# A nanobody against ribosomal protein uL22

The target is the bacterial large ribosomal subunit protein uL22.

Target sequence: MEVSATAKYVRMSPQRGRAIARELPGLEINQAMATLAFMPNRAAAEIAKVVKSAAANAEHNYALDRDALRIQSVVVNDGPALRRFRAKSRGRVGMYVKRSGHITVTVEDGMT

Starting nanobody, numbered sequentially rather than by an antibody scheme: EVQLVESGGGLVQAGGSLRLSCVASGITLSNRGLAWYRQPPGNERDWVATIQKDRTAYADSVKGRFTVSRDNAKNTLYLQMNSLEPEDTATYYCWDLKLRIWGQGTLVTVSS

Here is the predicted structure of the unmutated complex.
Amino acid sequence: MEVSATAKYVRMSPQRGRAIARELPGLEINQAMATLAFMPNRAAAEIAKVVKSAAANAEHNYALDRDALRIQSVVVNDGPALRRFRAKSRGRVGMYVKRSGHITVTVEDGMT
Amino acid sequence: EVQLVESGGGLVQAGGSLRLSCVASGITLSNRGLAWYRQPPGNERDWVATIQKDRTAYADSVKGRFTVSRDNAKNTLYLQMNSLEPEDTATYYCWDLKLRIWGQGTLVTVSS
């Protein structure tokens, strides 16, 4: 059984998110949460929320044992870039690009 | 060593009922997370039902027809299957969520 959760339009660096995502497959949920908690960055915090949501989906919808779940995959895709304009010093206008990503976490119970 | 043994499969006509058993040795089933899976001929294994402590969940295709239960005194998990249909034909497996083991399965054949 595989159970997923997705967060779309997350304000974070997708590149940093993918670097973190590569470390998570095979971990139990508590191990994954502890690993992410040691990373003091926005991408780790956002991925942790999605891990928790995937585990909650498995527990609530399928009565699976959260303590027996493992991370099967974490996929971070690029979301739309948001363009913002701000006044800079001395009357200039600067354009800033705000990155976003889509995070999909899949957990599994080992039955494939 | 832990073993799960499924039994109670057989040939039954459509609309009939059957009760599958899963007997555990080497562990106590009380308060354990357990699931039933099935593998139709030539297909992958599909989730059927889960029992976790006092919670149960069922696949949409079996909801209202199948009931999972356990008898702690007999260390046995049951699957009561009512209103059987030809598409219920499969080998049924008992799965321990924590140990990630199953038995050899029991064949259920539903004829029309």

All structures here are computed, and every verdict on binding is a prediction from a modelled interface, not a measurement.

## The CDR2 and CDR3 contacts

Step 1 makes the binder substitutions T56Y and R100D. T56 in CDR2 grazes target A63. R100 in CDR3 hydrogen-bonds to the target's A68 backbone, forms a salt bridge with its E108 and lies against its like-charged R70. The variant is a poorer predicted binder, so the starting design remains the incumbent, the best so far. No reliable pose emerges. Aspartate may be repelled by target E108, though the tyrosine could also contribute.

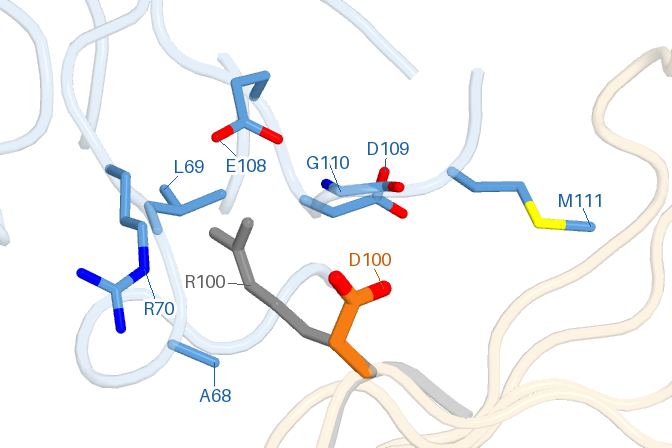
R100D laid onto the earlier pose near target A68, R70 and E108, with the old side chain gray, the new one orange and target residues blue. Each close-up shows one of several predicted models, with close polar atoms joined by dashes; the discussion ignores those that don't recur across predictions.

Step 2 pairs T56D with L97Q in CDR3, where the leucine rests on target L64 and D65. Predicted affinity increases, and both substitutions are carried forward. Q97 keeps the L64 contact and hydrogen-bonds to the D65 backbone, while binder Q52 gains a bond to the target's A63 backbone. D56 still only grazes A63, so the glutamine's amide is the likelier, though unproven, source of the gain.

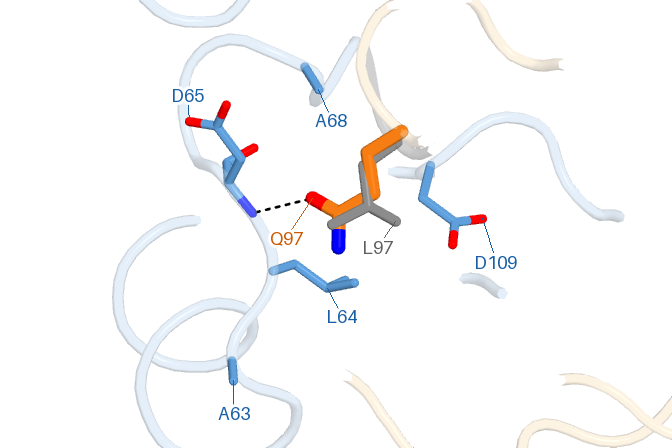
L97Q beside target A63, L64 and D65.

Step 3 combines W95I and R100K in CDR3. W95 covers target G110 and M111, next to the R100 site. The modelled interface deteriorates. Both new side chains touch M111, but the G110 contact goes, as does binder R45's contact with M111. Lysine stays near target R70 without the bonds to A68 and E108, plausibly keeping arginine's repulsion without its benefits.

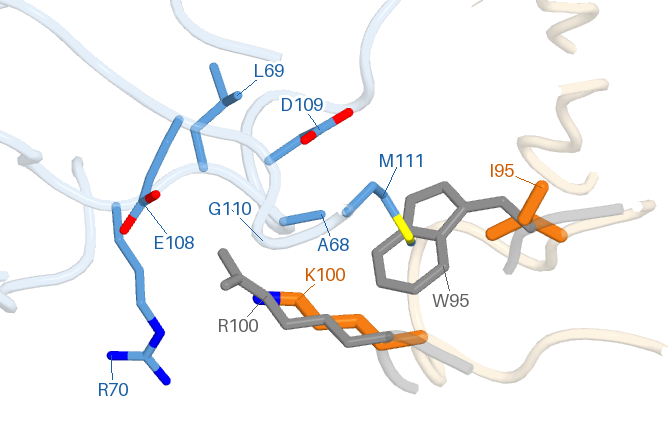
W95I and R100K near target R70, E108, G110 and M111.

## CDR2 along target Y62 to D65

Step 4 introduces T50D and Q52K. T50 hydrogen-bonds to the target's Y62 backbone and touches A63, while Q52 bonds to the A63 backbone and lies against A63 and D65. This pair is predicted to impair binding severely, and the model cannot place the variant with confidence. Charges may be costly to bury against this largely uncharged stretch.

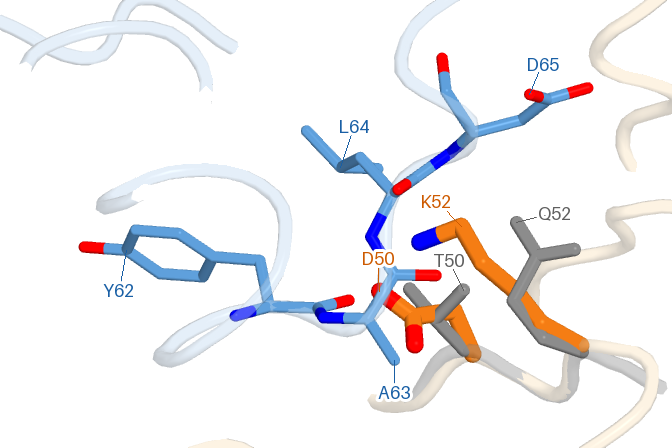
T50D and Q52K laid onto the earlier pose along target Y62 to D65.

Step 5 changes the same threonine alone, with T50S. The variant is expected to be a stronger binder and becomes the incumbent. Serine keeps the Y62 bond and A63 contact, so threonine's methyl group appears unnecessary. Binder Q52 and R55 actually lose backbone bonds to target A63 and E59, and the contacts do not explain the gain.

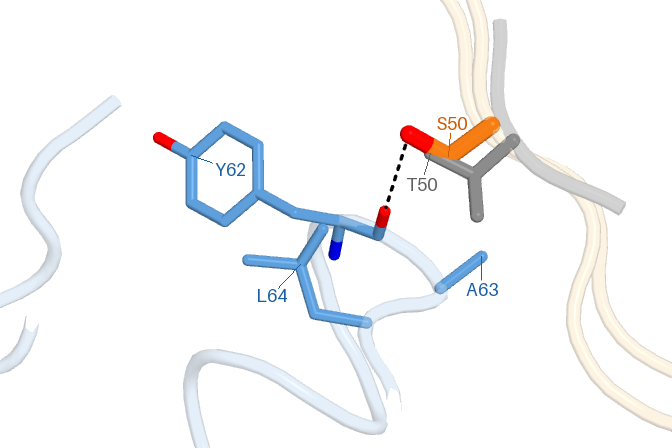
T50S beside target Y62, A63 and L64.

## Small residues in CDR1 and CDR2, and the CDR3 arginine

Step 6 brings together A57Y and R100I. A57 in CDR2 sits against target Y62, and R100 now touches target G110 as well as its earlier partners. Predicted affinity decreases sharply, with no trustworthy pose. Tyrosine may crowd Y62, and isoleucine cannot make arginine's side-chain bonds, so either could be responsible.

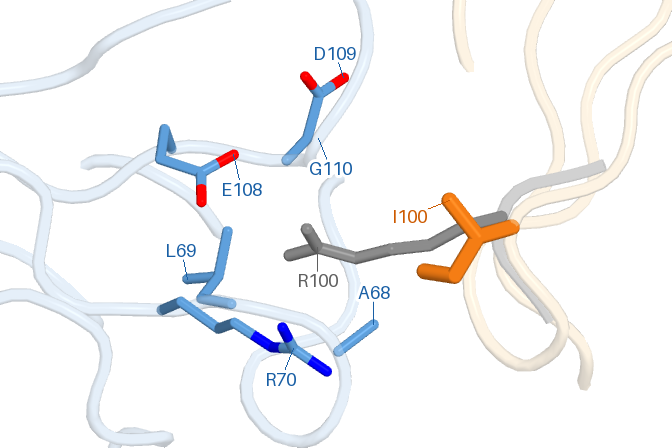
R100I laid onto the earlier pose near target A68, R70 and E108.

Step 7 couples G33S with R100N. G33 in CDR1 only brushes target D65. The result is a much poorer predicted binder. S33 bonds to the target's A63 backbone and meets D65, while N100 bonds to the G110 backbone and touches M111. These additions apparently fail to offset the loss of arginine's links to A68 and E108, and of binder S50's contact with A63.

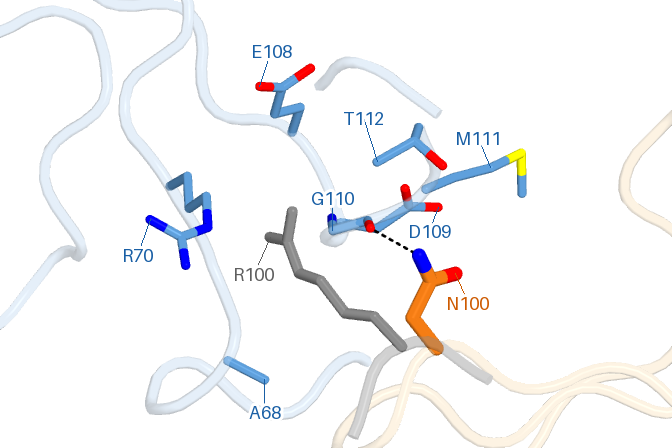
R100N near target A68, E108, G110 and M111.

Step 8 alters only that glycine beside target D65, with G33H. The modelled interface deteriorates markedly. Histidine presses on D65 and binder R55 gains backbone bonds to target E59 and H60, but binder Q52 loses D65 and R100 loses G110. A side chain at position 33 may displace its neighbours, which could also have contributed in step 7.

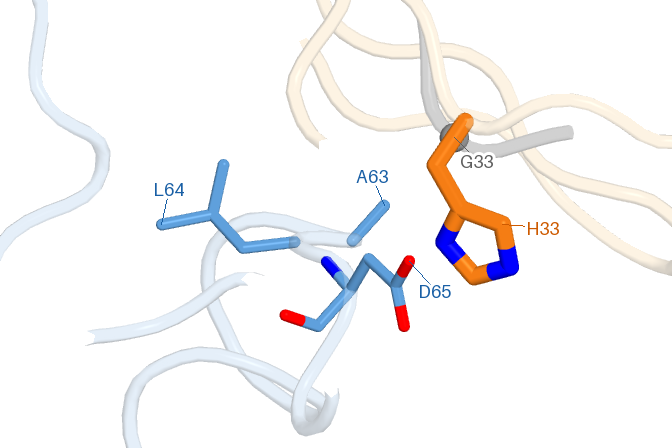
G33H beside target A63, L64 and D65.

Step 9 applies A57L and R100K, replacing the alanine on target Y62 and the arginine that reaches target A68 and E108. The variant is expected to be a far weaker binder, and its placement is uncertain. Leucine may be too bulky beside Y62, but both changes at position 57 come with a change at 100, so its own effect is unknown.

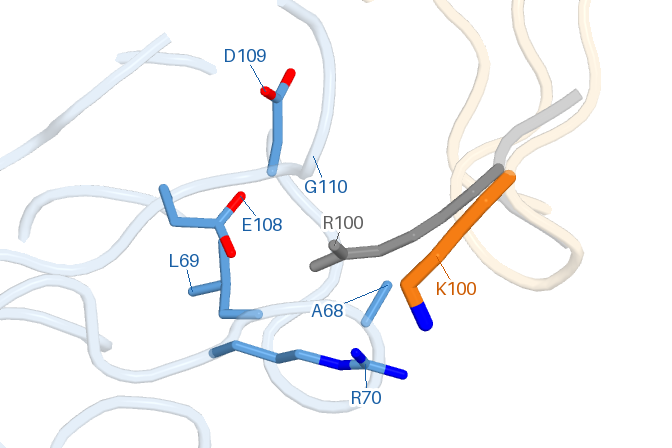
R100K laid onto the earlier pose near target A68, R70 and E108.

## CDR3 and CDR2 between target E59 and the C-terminus

Step 10 combines R100K with Q97L, reverting the glutamine that touches target L64 and bonds to the D65 backbone. Predicted affinity decreases steeply. The pose shifts: L97 now meets target E59 and A63, and K100 forms salt bridges with target D65 and D67. The original bonds probably hold CDR3 in a position for which these new charge pairs are no substitute.

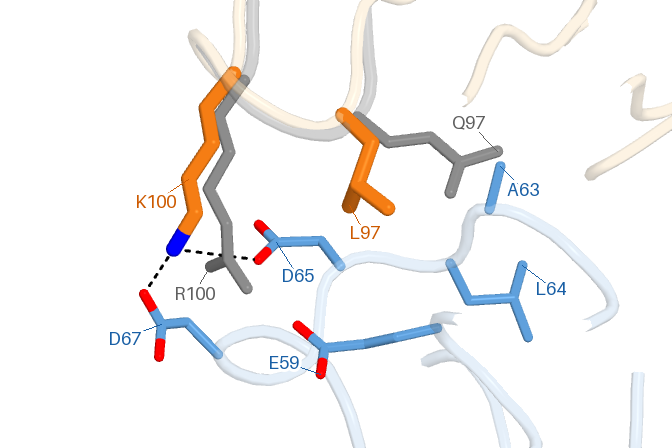
Q97L and R100K near target E59, A63, D65 and D67, with the old binder laid onto the new pose.

Step 11 makes Q52W and W95I. Q52 lies along target A63, L64 and D65, and W95 covers target G110 and M111. The pair is predicted to improve binding, and both substitutions join the incumbent. W52 keeps those contacts and hydrogen-bonds to target E59, while I95 touches M111. Elsewhere, binder Y37 bonds to the target's M1 backbone, K98 meets A68, and R100 bonds to the D109 backbone, no longer pairing with E108.

The broad indole ring plausibly covers its patch better than glutamine, although neither substitution is isolated. W95I also appeared in step 3, which casts further suspicion on R100K there.

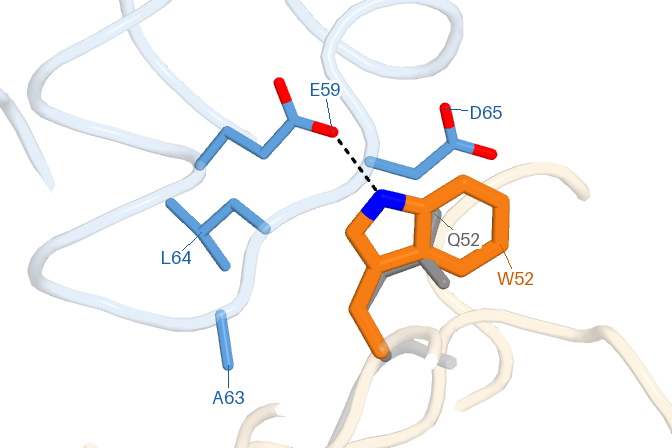
Q52W beside target E59, A63, L64 and D65.

## CDR3 around target M111

Step 12 introduces I95K and R100P. Both old residues touch target M111, and R100 also bonds to the A68 and D109 backbones. Predicted affinity decreases. K95 bonds to the target's G110 backbone, P100 merely skims G110 and T112, and binder Y37 loses its M1 bond. Uncovering the hydrophobic M111 and losing arginine's bonds are both plausible costs.

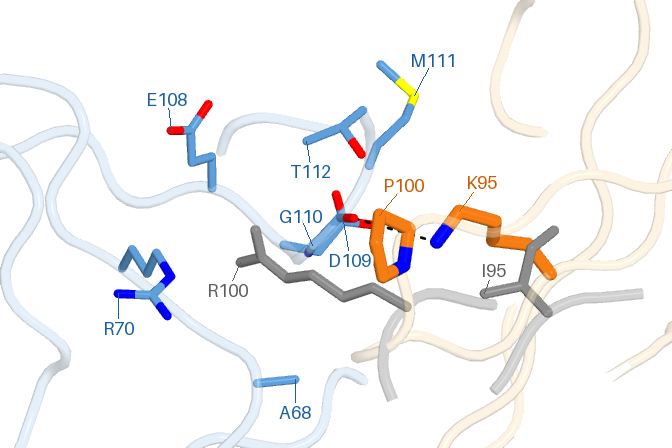
I95K and R100P near target D109, G110, M111 and T112.

Step 13 pairs K98R with R100Y. K98 rests on target D67 and A68, beside R100's bond to A68. This variant is a poorer predicted binder. R98 forms a salt bridge with target D65, and Y100 bonds to the A68 and G110 backbones while covering D109 to M111. These look like useful contacts, but binder Y37 loses its bonds to target M1 and D109, which may outweigh them.

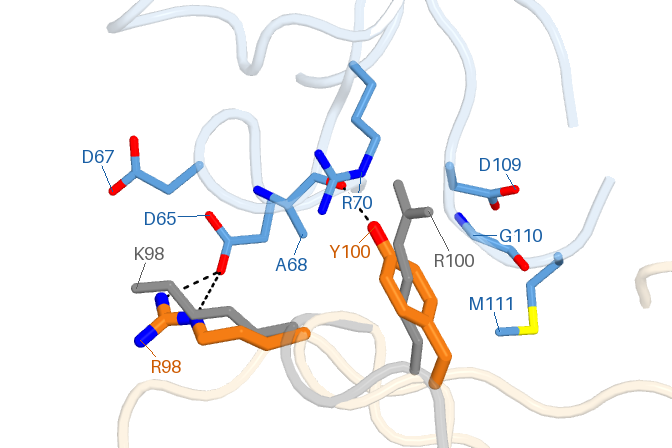
K98R and R100Y near target D65, A68, G110 and M111.

Step 14 makes I95M alone, at the contact with target M111. The modelled interface deteriorates. M95 leaves M111 and only brushes target D109. Binder R45 picks up M111, but R100 loses both that contact and its D109 bond. Hydrophobicity alone seems insufficient here, and the branched isoleucine may fit better than a flexible chain.

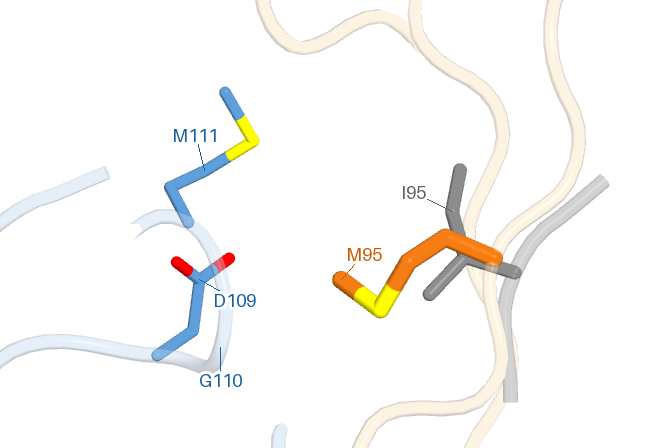
I95M beside target D109, G110 and M111.

## CDR2 around target E59 and H60

Step 15 combines W52D and R55S. W52 bonds to target E59 and covers A63 to D65, while R55 leans on target H60. The variant is expected to be a weaker binder. D52 retains only D65, a like charge, and S55 scarcely reaches A63. Lost coverage and repulsion are both likely costs.

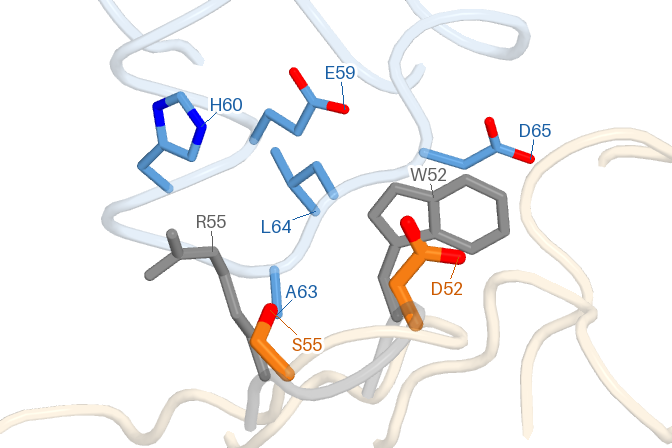
W52D and R55S near target E59, H60, A63 and D65.

Step 16 replaces the same arginine on target H60 with R55Y. Predicted affinity is essentially unchanged, and the incumbent stays. Tyrosine spreads over target E59, H60 and A63, while binder Y37 loses its M1 bond and K98 its A68 contact. Position 55 apparently does not require a positive charge.

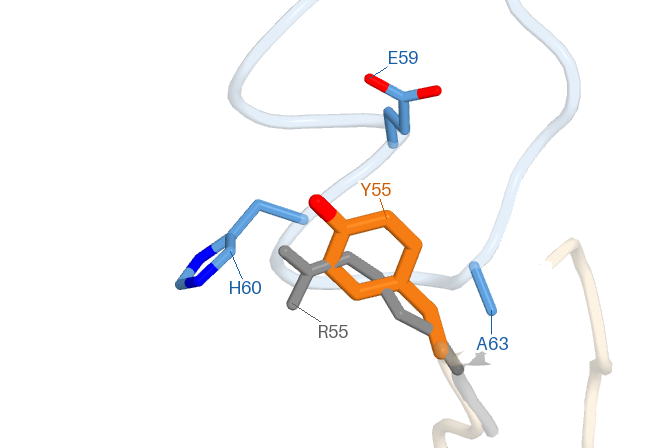
R55Y beside target E59, H60 and A63.

Step 17 makes W52M and D56T, replacing the tryptophan that spans target E59 and A63 to D65, and the aspartate that grazes A63. The modelled interface is about as good as before, so the incumbent is retained. M52 covers A63 to D65 without bonding to E59, though binder R55 gains a bond to that residue's backbone. T56 still only grazes A63. Nonpolar coverage may therefore matter more at position 52 than tryptophan's hydrogen bond.

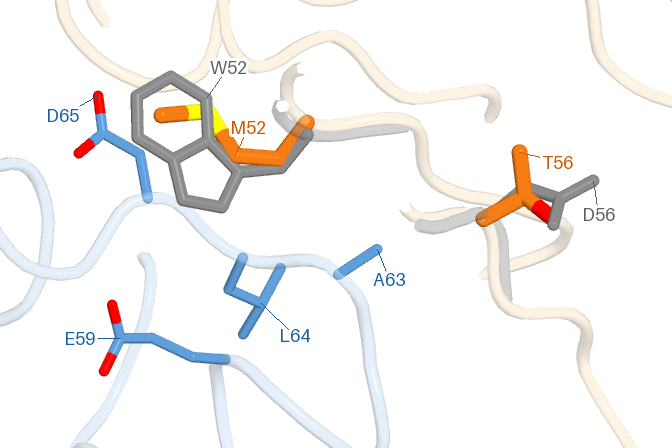
W52M and D56T near target E59, A63, L64 and D65.

## The whole interface

The best design is the incumbent from step 11, carrying T50S, Q52W, T56D, W95I and L97Q. It is a far better predicted binder than the start, and its interface is modelled with confidence.

Final sequence: EVQLVESGGGLVQAGGSLRLSCVASGITLSNRGLAWYRQPPGNERDWVASIWKDRDAYADSVKGRFTVSRDNAKNTLYLQMNSLEPEDTATYYCIDQKLRIWGQGTLVTVSS

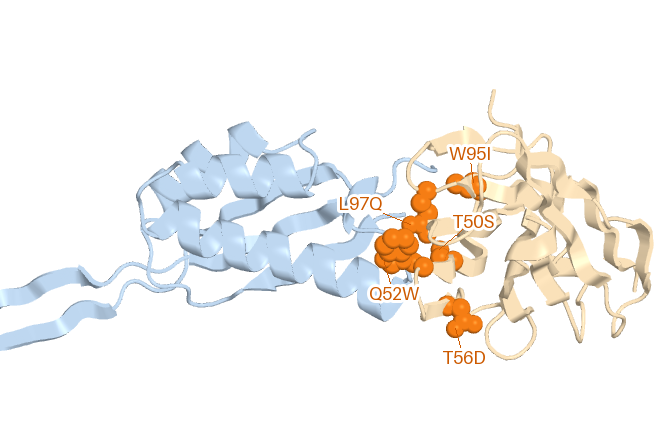
The final complex, with the target pale blue, the binder pale orange and the side chains that differ from the start as orange spheres.

Along target Y62 to D65, the predictions favor nonpolar cover combined with hydrogen bonds to the backbone. This means a small hydroxyl at binder position 50, a large uncharged residue such as tryptophan or methionine at 52, and glutamine at 97. Nearby, binder K53 pairs with target E59, while positions 55 and 56 appear more tolerant.

At the target's termini, the favored design places binder I95 and framework W102 against M111, W47 against M1 and Y62, and Y37 within bonding reach of M1 and D109. Arginine is preferred at 100, where it bonds to the target's A68 and D109 backbones. Every variant lacking it is a poorer predicted binder, although each also carries another substitution.

The predictions argue against enlarging binder G33 or placing methionine at 95. Less certainly, they disfavor bulk at 57 and charges at 50, 52 or 95. They also discourage trading established contacts for new salt bridges to target D65.